# Fitting a nanobody to AlpA

The surface this nanobody covers is a patch of helices and adjoining loops, where aromatic and aliphatic side chains lie among charged ones. It belongs to the putative DNA-binding transcriptional regulator AlpA from Microbacteriaceae, and the sequence here may be just one domain. Every structure and every effect on binding below comes from computation, not experiment.

Target sequence: MAQRTTPAGGEPAPLDPTRLDLTADGAPIMWTVEETAAFLGLTRHTLDVWRSSKAGGPVYVKIAGNRVRYFPADVRDWLIAQRRGS

Starting binder: QVQLVESGGGLVQAGGSLRLSCVVSGSTISKYLVGWYRQAPGKQRELVAAISSVGMTIYVDSVKGRFTISKDNAKKTVYLQMNSLKPEDTADYFCNLDDLATGSLNVWGQGTQVTVSS

Predicted structure:
Amino acid sequence: MAQRTTPAGGEPAPLDPTRLDLTADGAPIMWTVEETAAFLGLTRHTLDVWRSSKAGGPVYVKIAGNRVRYFPADVRDWLIAQRRGS
Amino acid sequence: QVQLVESGGGLVQAGGSLRLSCVVSGSTISKYLVGWYRQAPGKQRELVAAISSVGMTIYVDSVKGRFTISKDNAKKTVYLQMNSLKPEDTADYFCNLDDLATGSLNVWGQGTQVTVSS
């Protein structure tokens, strides 16, 4: 599994494999930056800036060719964390 | 002012079904992330399901395959279809309307109680 990275720093919590969303064929579902931004109501640029400046955002992975992906479970965990501080 | 009103909760036997509704007044819902959360006694509020402005959905692991979130933008209504209910689904269920990009809108309903008996 590709290395998961916390944009704000620190080590991400381990991701339990049973929490992965899977395709019908059993492969892990991962979202692109565009898909993640669209889900959250943000822009791709916002997520790109958060990653490069280490200023926030969901845990992400880099896969072959330095392409950025997000697991939906990590996006859920990030979203929940944003609501605890309200 | 924006208001969210949940309905459809109640008492149901395990294995049963309920459909929750959340009617929004004072705003559209089409541009926002809309979610259902639940809170059981003694626990923190947890996300159950959310649906984005483009129709993408997420679910907490414990409800996948059993619950379906949907919405009707014209009726400004968000739904949660709950099938194969279990006693551990017992909680107050709340809907939420949020604009993460601006932080200018973060509105919750009063909640509707779901009680699942064995």

Residues are numbered sequentially along each chain, not by an antibody scheme. CDR1, CDR2 and CDR3 are the binder's variable loops. Each design alters the running best, initially the starting binder.

## CDR3 and CDR2 at the hydrophobic patch

L100F changes a CDR3 leucine whose contacts are unknown, since the starting binder cannot be placed reliably on the target. The model says the interface is about as strong as before, so the change is dropped. Phe100 rests against target Leu40, Leu42, Trp78, Leu79, Gln82 and Arg83, contacts that do not explain the lack of gain.

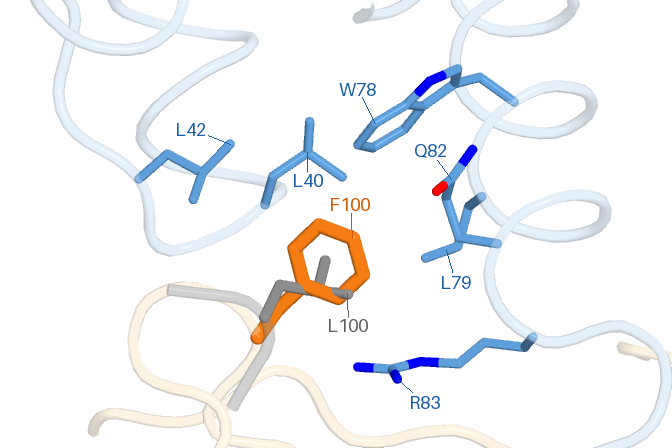
L100F, with the old side chain gray and the new one orange, beside target Leu40, Leu42, Trp78 and Leu79 in blue. In every panel, a dashed line is a polar contact in that particular model; the text goes by what most predictions agree on, which may be fewer bonds.

V54N/I58T/L100I, also made on the starting binder, puts two polar residues in CDR2 and reshapes the CDR3 leucine. In predicted binding it is superior, and it becomes the running best. Ile100 nestles against target Leu40, Leu42 and Trp78, and Asn54 grazes target Ala38. Thr58 lies against target Phe39 and Arg76 and hydrogen-bonds to the arginine. A hydrophobic anchor plus a directional bond may settle the binder, though no single change can take the credit.

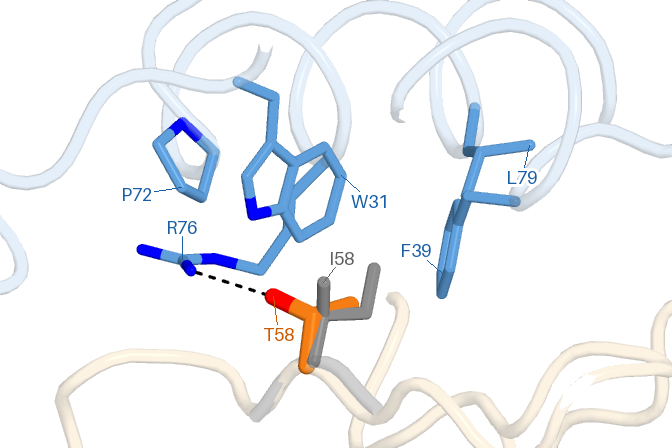
I58T among target Trp31, Phe39, Pro72, Arg76 and Leu79.

## Around target Phe39

S52M/M56A changes two CDR2 residues: Ser52 touches target Phe39, and Met56 spans target Trp31, Glu35 and Phe39. With this pair applied, contact with the target should weaken sharply. No reliable placement remains, perhaps because methionine crowds position 52, alanine leaves a gap at 56, or both.

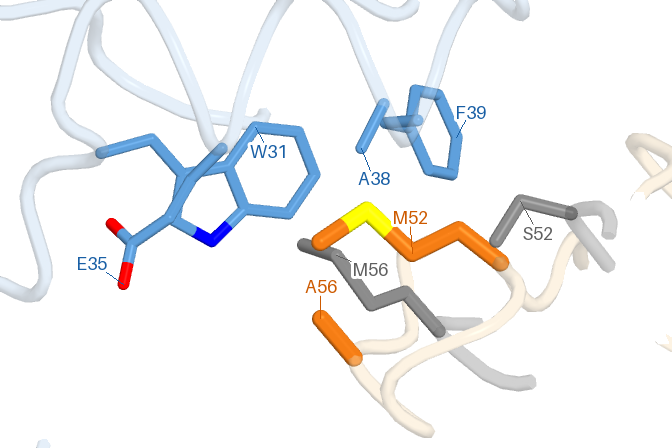
S52M/M56A beside target Trp31, Glu35, Ala38 and Phe39.

L33A/Y59A/I100V shortens a residue in each loop. Leu33 contacts target Phe39 and Leu79, the Tyr59 backbone bonds to target Arg76, and Ile100 meets target Leu40, Leu42 and Trp78. According to the prediction, the binder becomes far worse at holding the target. Its position is now uncertain, plausibly because two hydrophobic contacts shrink together.

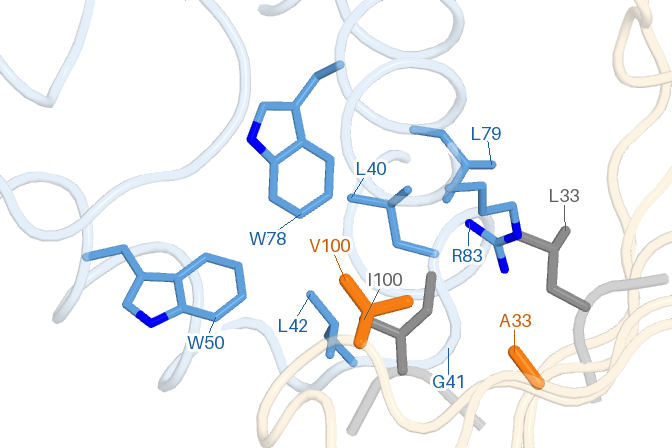
I100V and L33A near target Leu40, Leu42, Trp78 and Leu79.

T58I/I100V removes the hydroxyl from Thr58, a partner of target Arg76, and trims Ile100 beside target Trp78. This variant is predicted to engage the target much less strongly than the running best. It has no dependable docking position, and either the missing bond or the smaller anchor could be responsible.

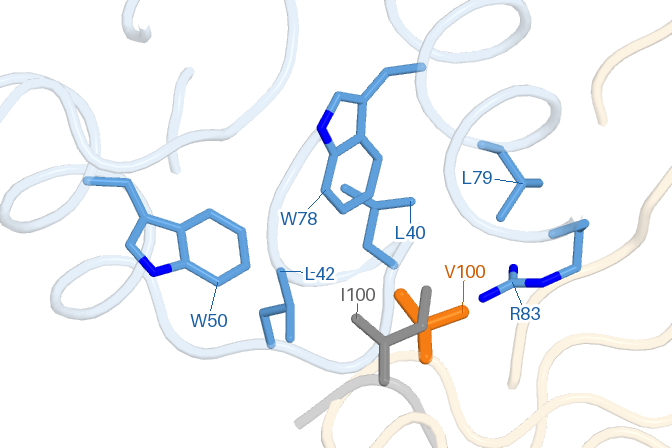
I100V facing target Leu40, Leu42, Trp78 and Leu79.

M56R replaces the methionine lying across target Trp31, Glu35 and Phe39. It is likely a major setback. The model can no longer place the binder with confidence. Although arginine might in principle pair with the glutamate, the two aromatic rings seem to prefer an uncharged neighbor.

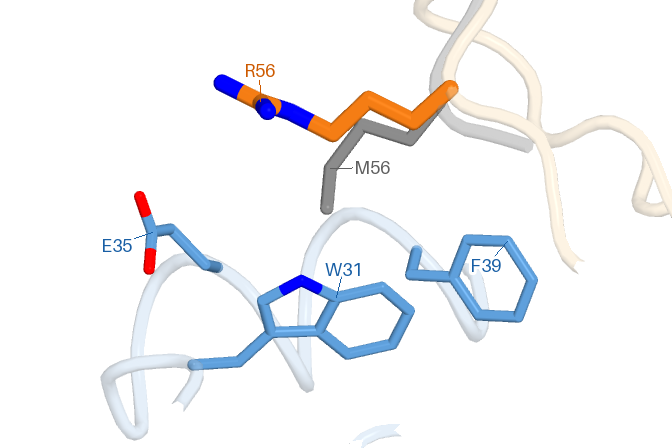
M56R laid onto the earlier design's pose, with target Trp31, Glu35 and Phe39.

A50W/S53F/T58D changes CDR2 where Ala50 brushes target Phe39, Ser53 brushes target Ala38, and Thr58 bonds to target Arg76. The model says the interface weakens greatly. No trustworthy arrangement emerges. Two large rings may not fit, and aspartate may be costly to bury even beside an arginine.

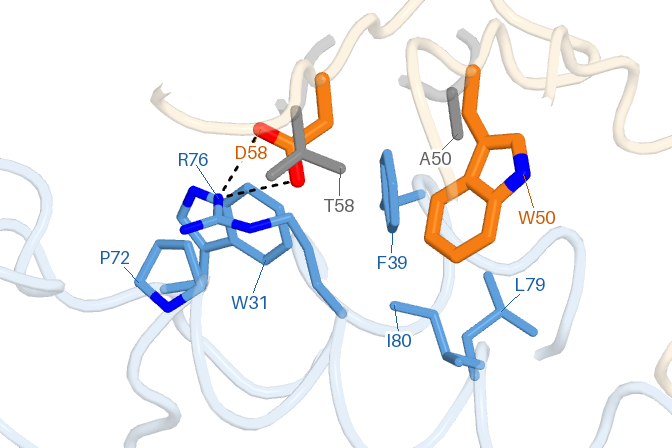
T58D and A50W near target Trp31, Phe39, Arg76 and Leu79.

S52G removes the serine side chain that rests on target Phe39. In binding the target, this design is expected to be far superior, and it becomes the running best. Gly52 itself hardly reaches that ring, but Ser53 and Asn54 now hydrogen-bond to the target backbone at Ala38 and Glu35, respectively. Met56 loses its contact with target Phe39, as framework Tyr37 does with target Ile80. Glycine's small size or backbone freedom probably lets CDR2 settle into bonding range.

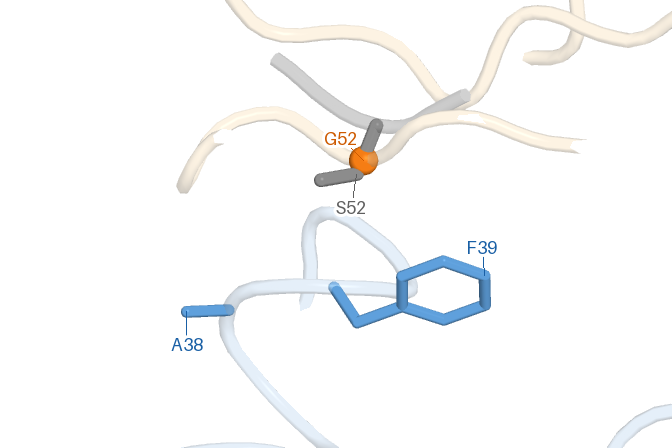
S52G next to target Ala38 and Phe39.

## The polar contacts of CDR2

S53H/A101S changes Ser53, bonded to the backbone of target Ala38, and CDR3's Ala101, which skims target Gly41 and Leu42. When it is applied, contact should weaken. His53 keeps the bond and Ser101 stays peripheral, but Asn54 loses its bond to target Glu35. New framework contacts with target Ile80 and Arg84 apparently do not compensate. The larger histidine may displace the loop.

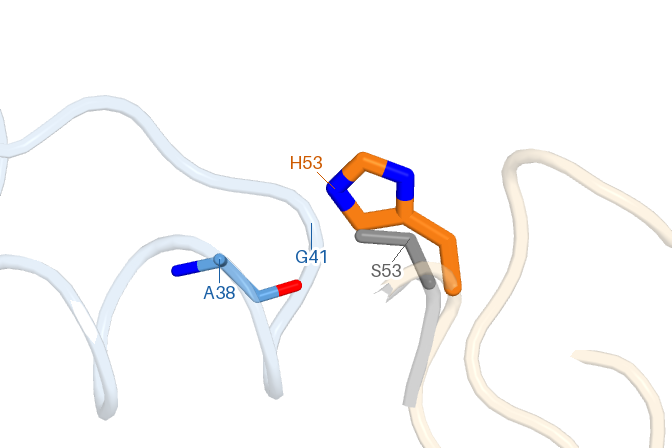
S53H beside target Ala38 and Gly41.

Y59H changes a CDR2 residue that bonds to target Arg76 through its backbone. According to the prediction, the binder holds the target no better or worse, so Tyr59 stays. The bond survives, and binder Tyr37 adds one to target Arg83. A main-chain contact presumably depends little on which ring is attached.

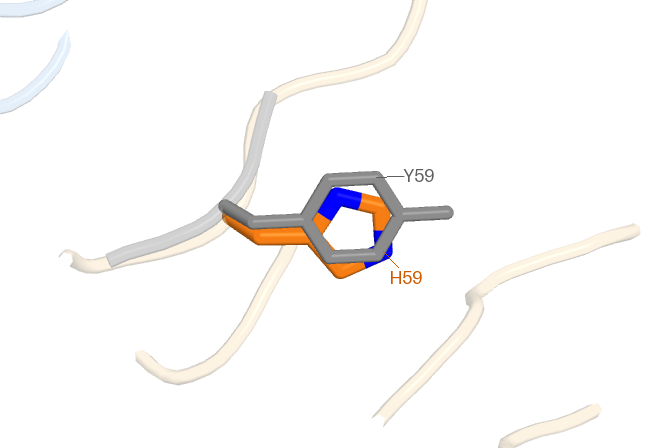
Y59H, with no target residue close enough to be drawn.

N54V/T58I restores two starting residues, replacing Asn54, bonded to the backbone of target Glu35, and Thr58, bonded to target Arg76. The variant is computed to engage the target far less strongly than the running best. Val54 and Ile58 preserve the packing but lose both bonds, and new framework bonds to target Arg19 and Arg83 do not rescue the design. This suggests that the pair's polar groups supply something shape alone cannot.

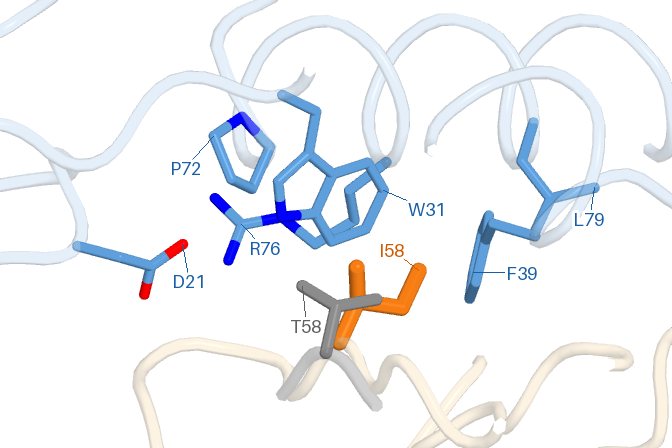
T58I among target Asp21, Trp31, Phe39 and Arg76.

## The center of the patch and its rim

L33P/A50L changes CDR1's Leu33, against target Phe39 and Leu79, and CDR2's Ala50, only just reaching target Phe39. It is likely an improvement, and both changes are carried forward. Leu50 now contacts target Phe39, Arg76 and Leu79, while Pro33 meets target Leu40. Ser53 gains a backbone-to-backbone bond with target Phe39, Met56 returns to that ring, and Thr58 leaves it while adding a bond to target Asp21. Binder Asp61 loses a salt bridge to target Arg76. Position 50 appears to inherit the job of Leu33, so the changes may depend on each other.

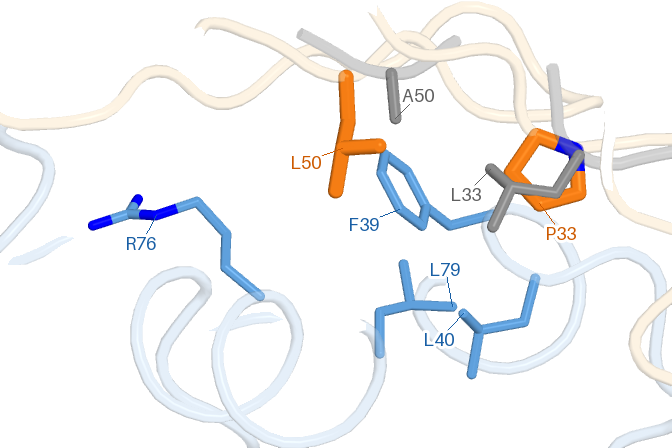
L33P/A50L against target Phe39, Leu40, Arg76 and Leu79.

N54F replaces the asparagine that bonds to the backbone of target Glu35 and touches target Ala38 and Phe39. In predicted binding it is far inferior to the running best. Of those partners, Phe54 keeps only target Ala38. This lone change is the clearest sign that the amide matters, since a phenyl ring cannot supply its hydrogen bond.

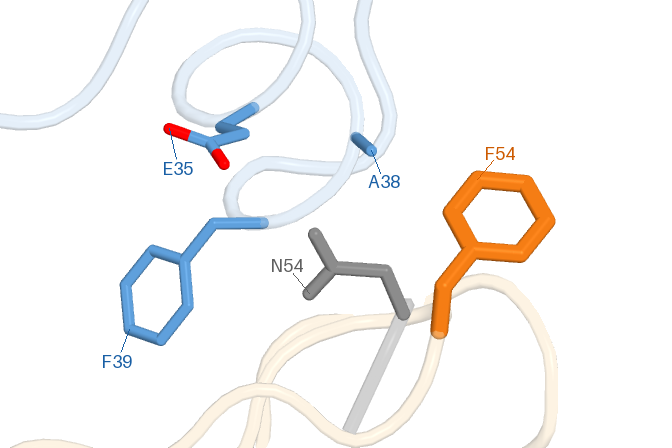
N54F beside target Glu35, Ala38 and Phe39.

S53Q lengthens the serine that bonds to the target backbone at Ala38 and Phe39. With this change, the hold on the target should weaken. Gln53 keeps the main-chain bond to target Phe39 and reaches target Gly41, but the other bond disappears. Glutamine probably carries its polar group too far out.

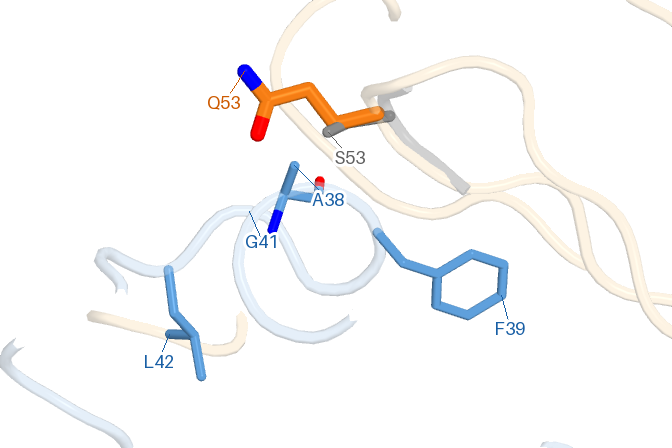
S53Q near target Ala38, Phe39, Gly41 and Leu42.

P33F/T58I changes Pro33, against target Leu40, and Thr58, bonded to target Asp21 and Arg76. The prediction makes this binder much worse at holding the target. It cannot be positioned with confidence. Isoleucine cannot make threonine's side-chain bonds, and phenylalanine may crowd the center, but the two effects are not separated.

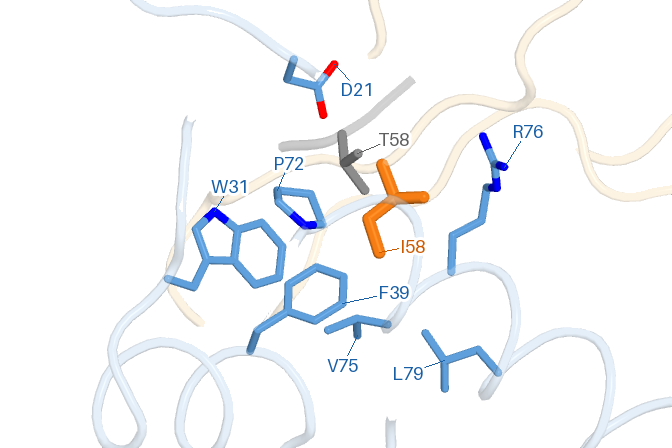
T58I surrounded by target Asp21, Trp31, Phe39, Val75 and Arg76.

L50Y/Y59F changes Leu50, seated on target Phe39, Arg76 and Leu79, and Tyr59, whose backbone bonds to target Arg76. The variant is expected to engage the target less strongly than the running best. Phe59 retains the backbone bond. Tyr50 trades packing against target Arg76 for a bond to target Arg83, and Asn54 loses its bond to target Glu35. The bulkier ring at 50 may shift CDR2.

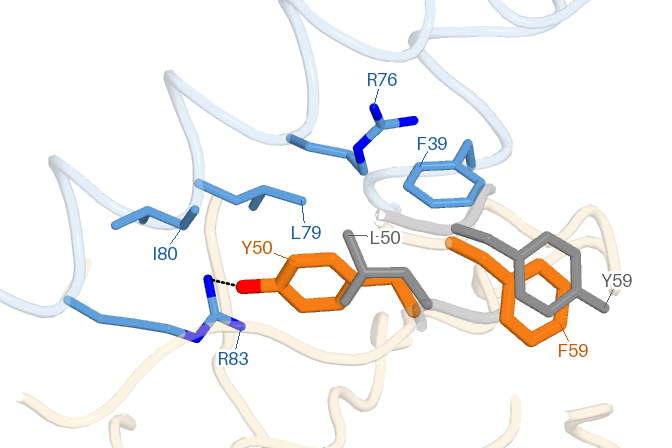
L50Y/Y59F with target Phe39, Arg76, Leu79, Ile80 and Arg83.

## The whole interface

The best design overall is L33P/A50L/S52G/V54N/I58T/L100I. Its interface is confidently modelled, and it is predicted to bind far better than the starting binder.

Final binder: QVQLVESGGGLVQAGGSLRLSCVVSGSTISKYPVGWYRQAPGKQRELVALIGSNGMTTYVDSVKGRFTISKDNAKKTVYLQMNSLKPEDTADYFCNLDDIATGSLNVWGQGTQVTVSS

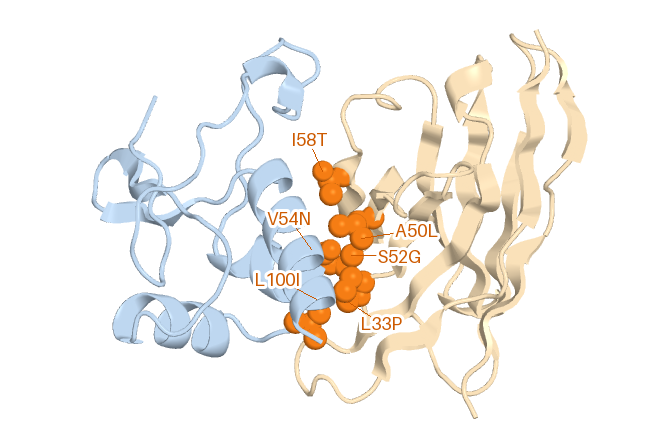
The final complex, with the target pale blue, the binder pale orange and side chains that differ from the start as orange spheres.

The predictions favor moderately sized nonpolar side chains over the target's hydrophobic patch. Ile100 covers target Leu40, Leu42, Trp78 and Leu79, the Pro33 and Leu50 pair covers target Phe39, Leu40 and Leu79, and Met56 lies across target Trp31 and Phe39. Around them, binder Asp98 and Lys64 form salt bridges with target Arg83 and Asp21, although no change tests either position.

In CDR2, the predictions favor glycine at 52 and short polar side chains nearby: Ser53 and Asn54 to bond with the target backbone, and Thr58 to bond with target Asp21 and Arg76. Position 59 acts through its backbone and tolerates histidine. They disfavor larger residues at 53, nonpolar ones at 54 and arginine at 56. On the less direct evidence of combined changes, they also disfavor aromatic rings at 33 or 50, isoleucine or aspartate at 58, and valine at 100.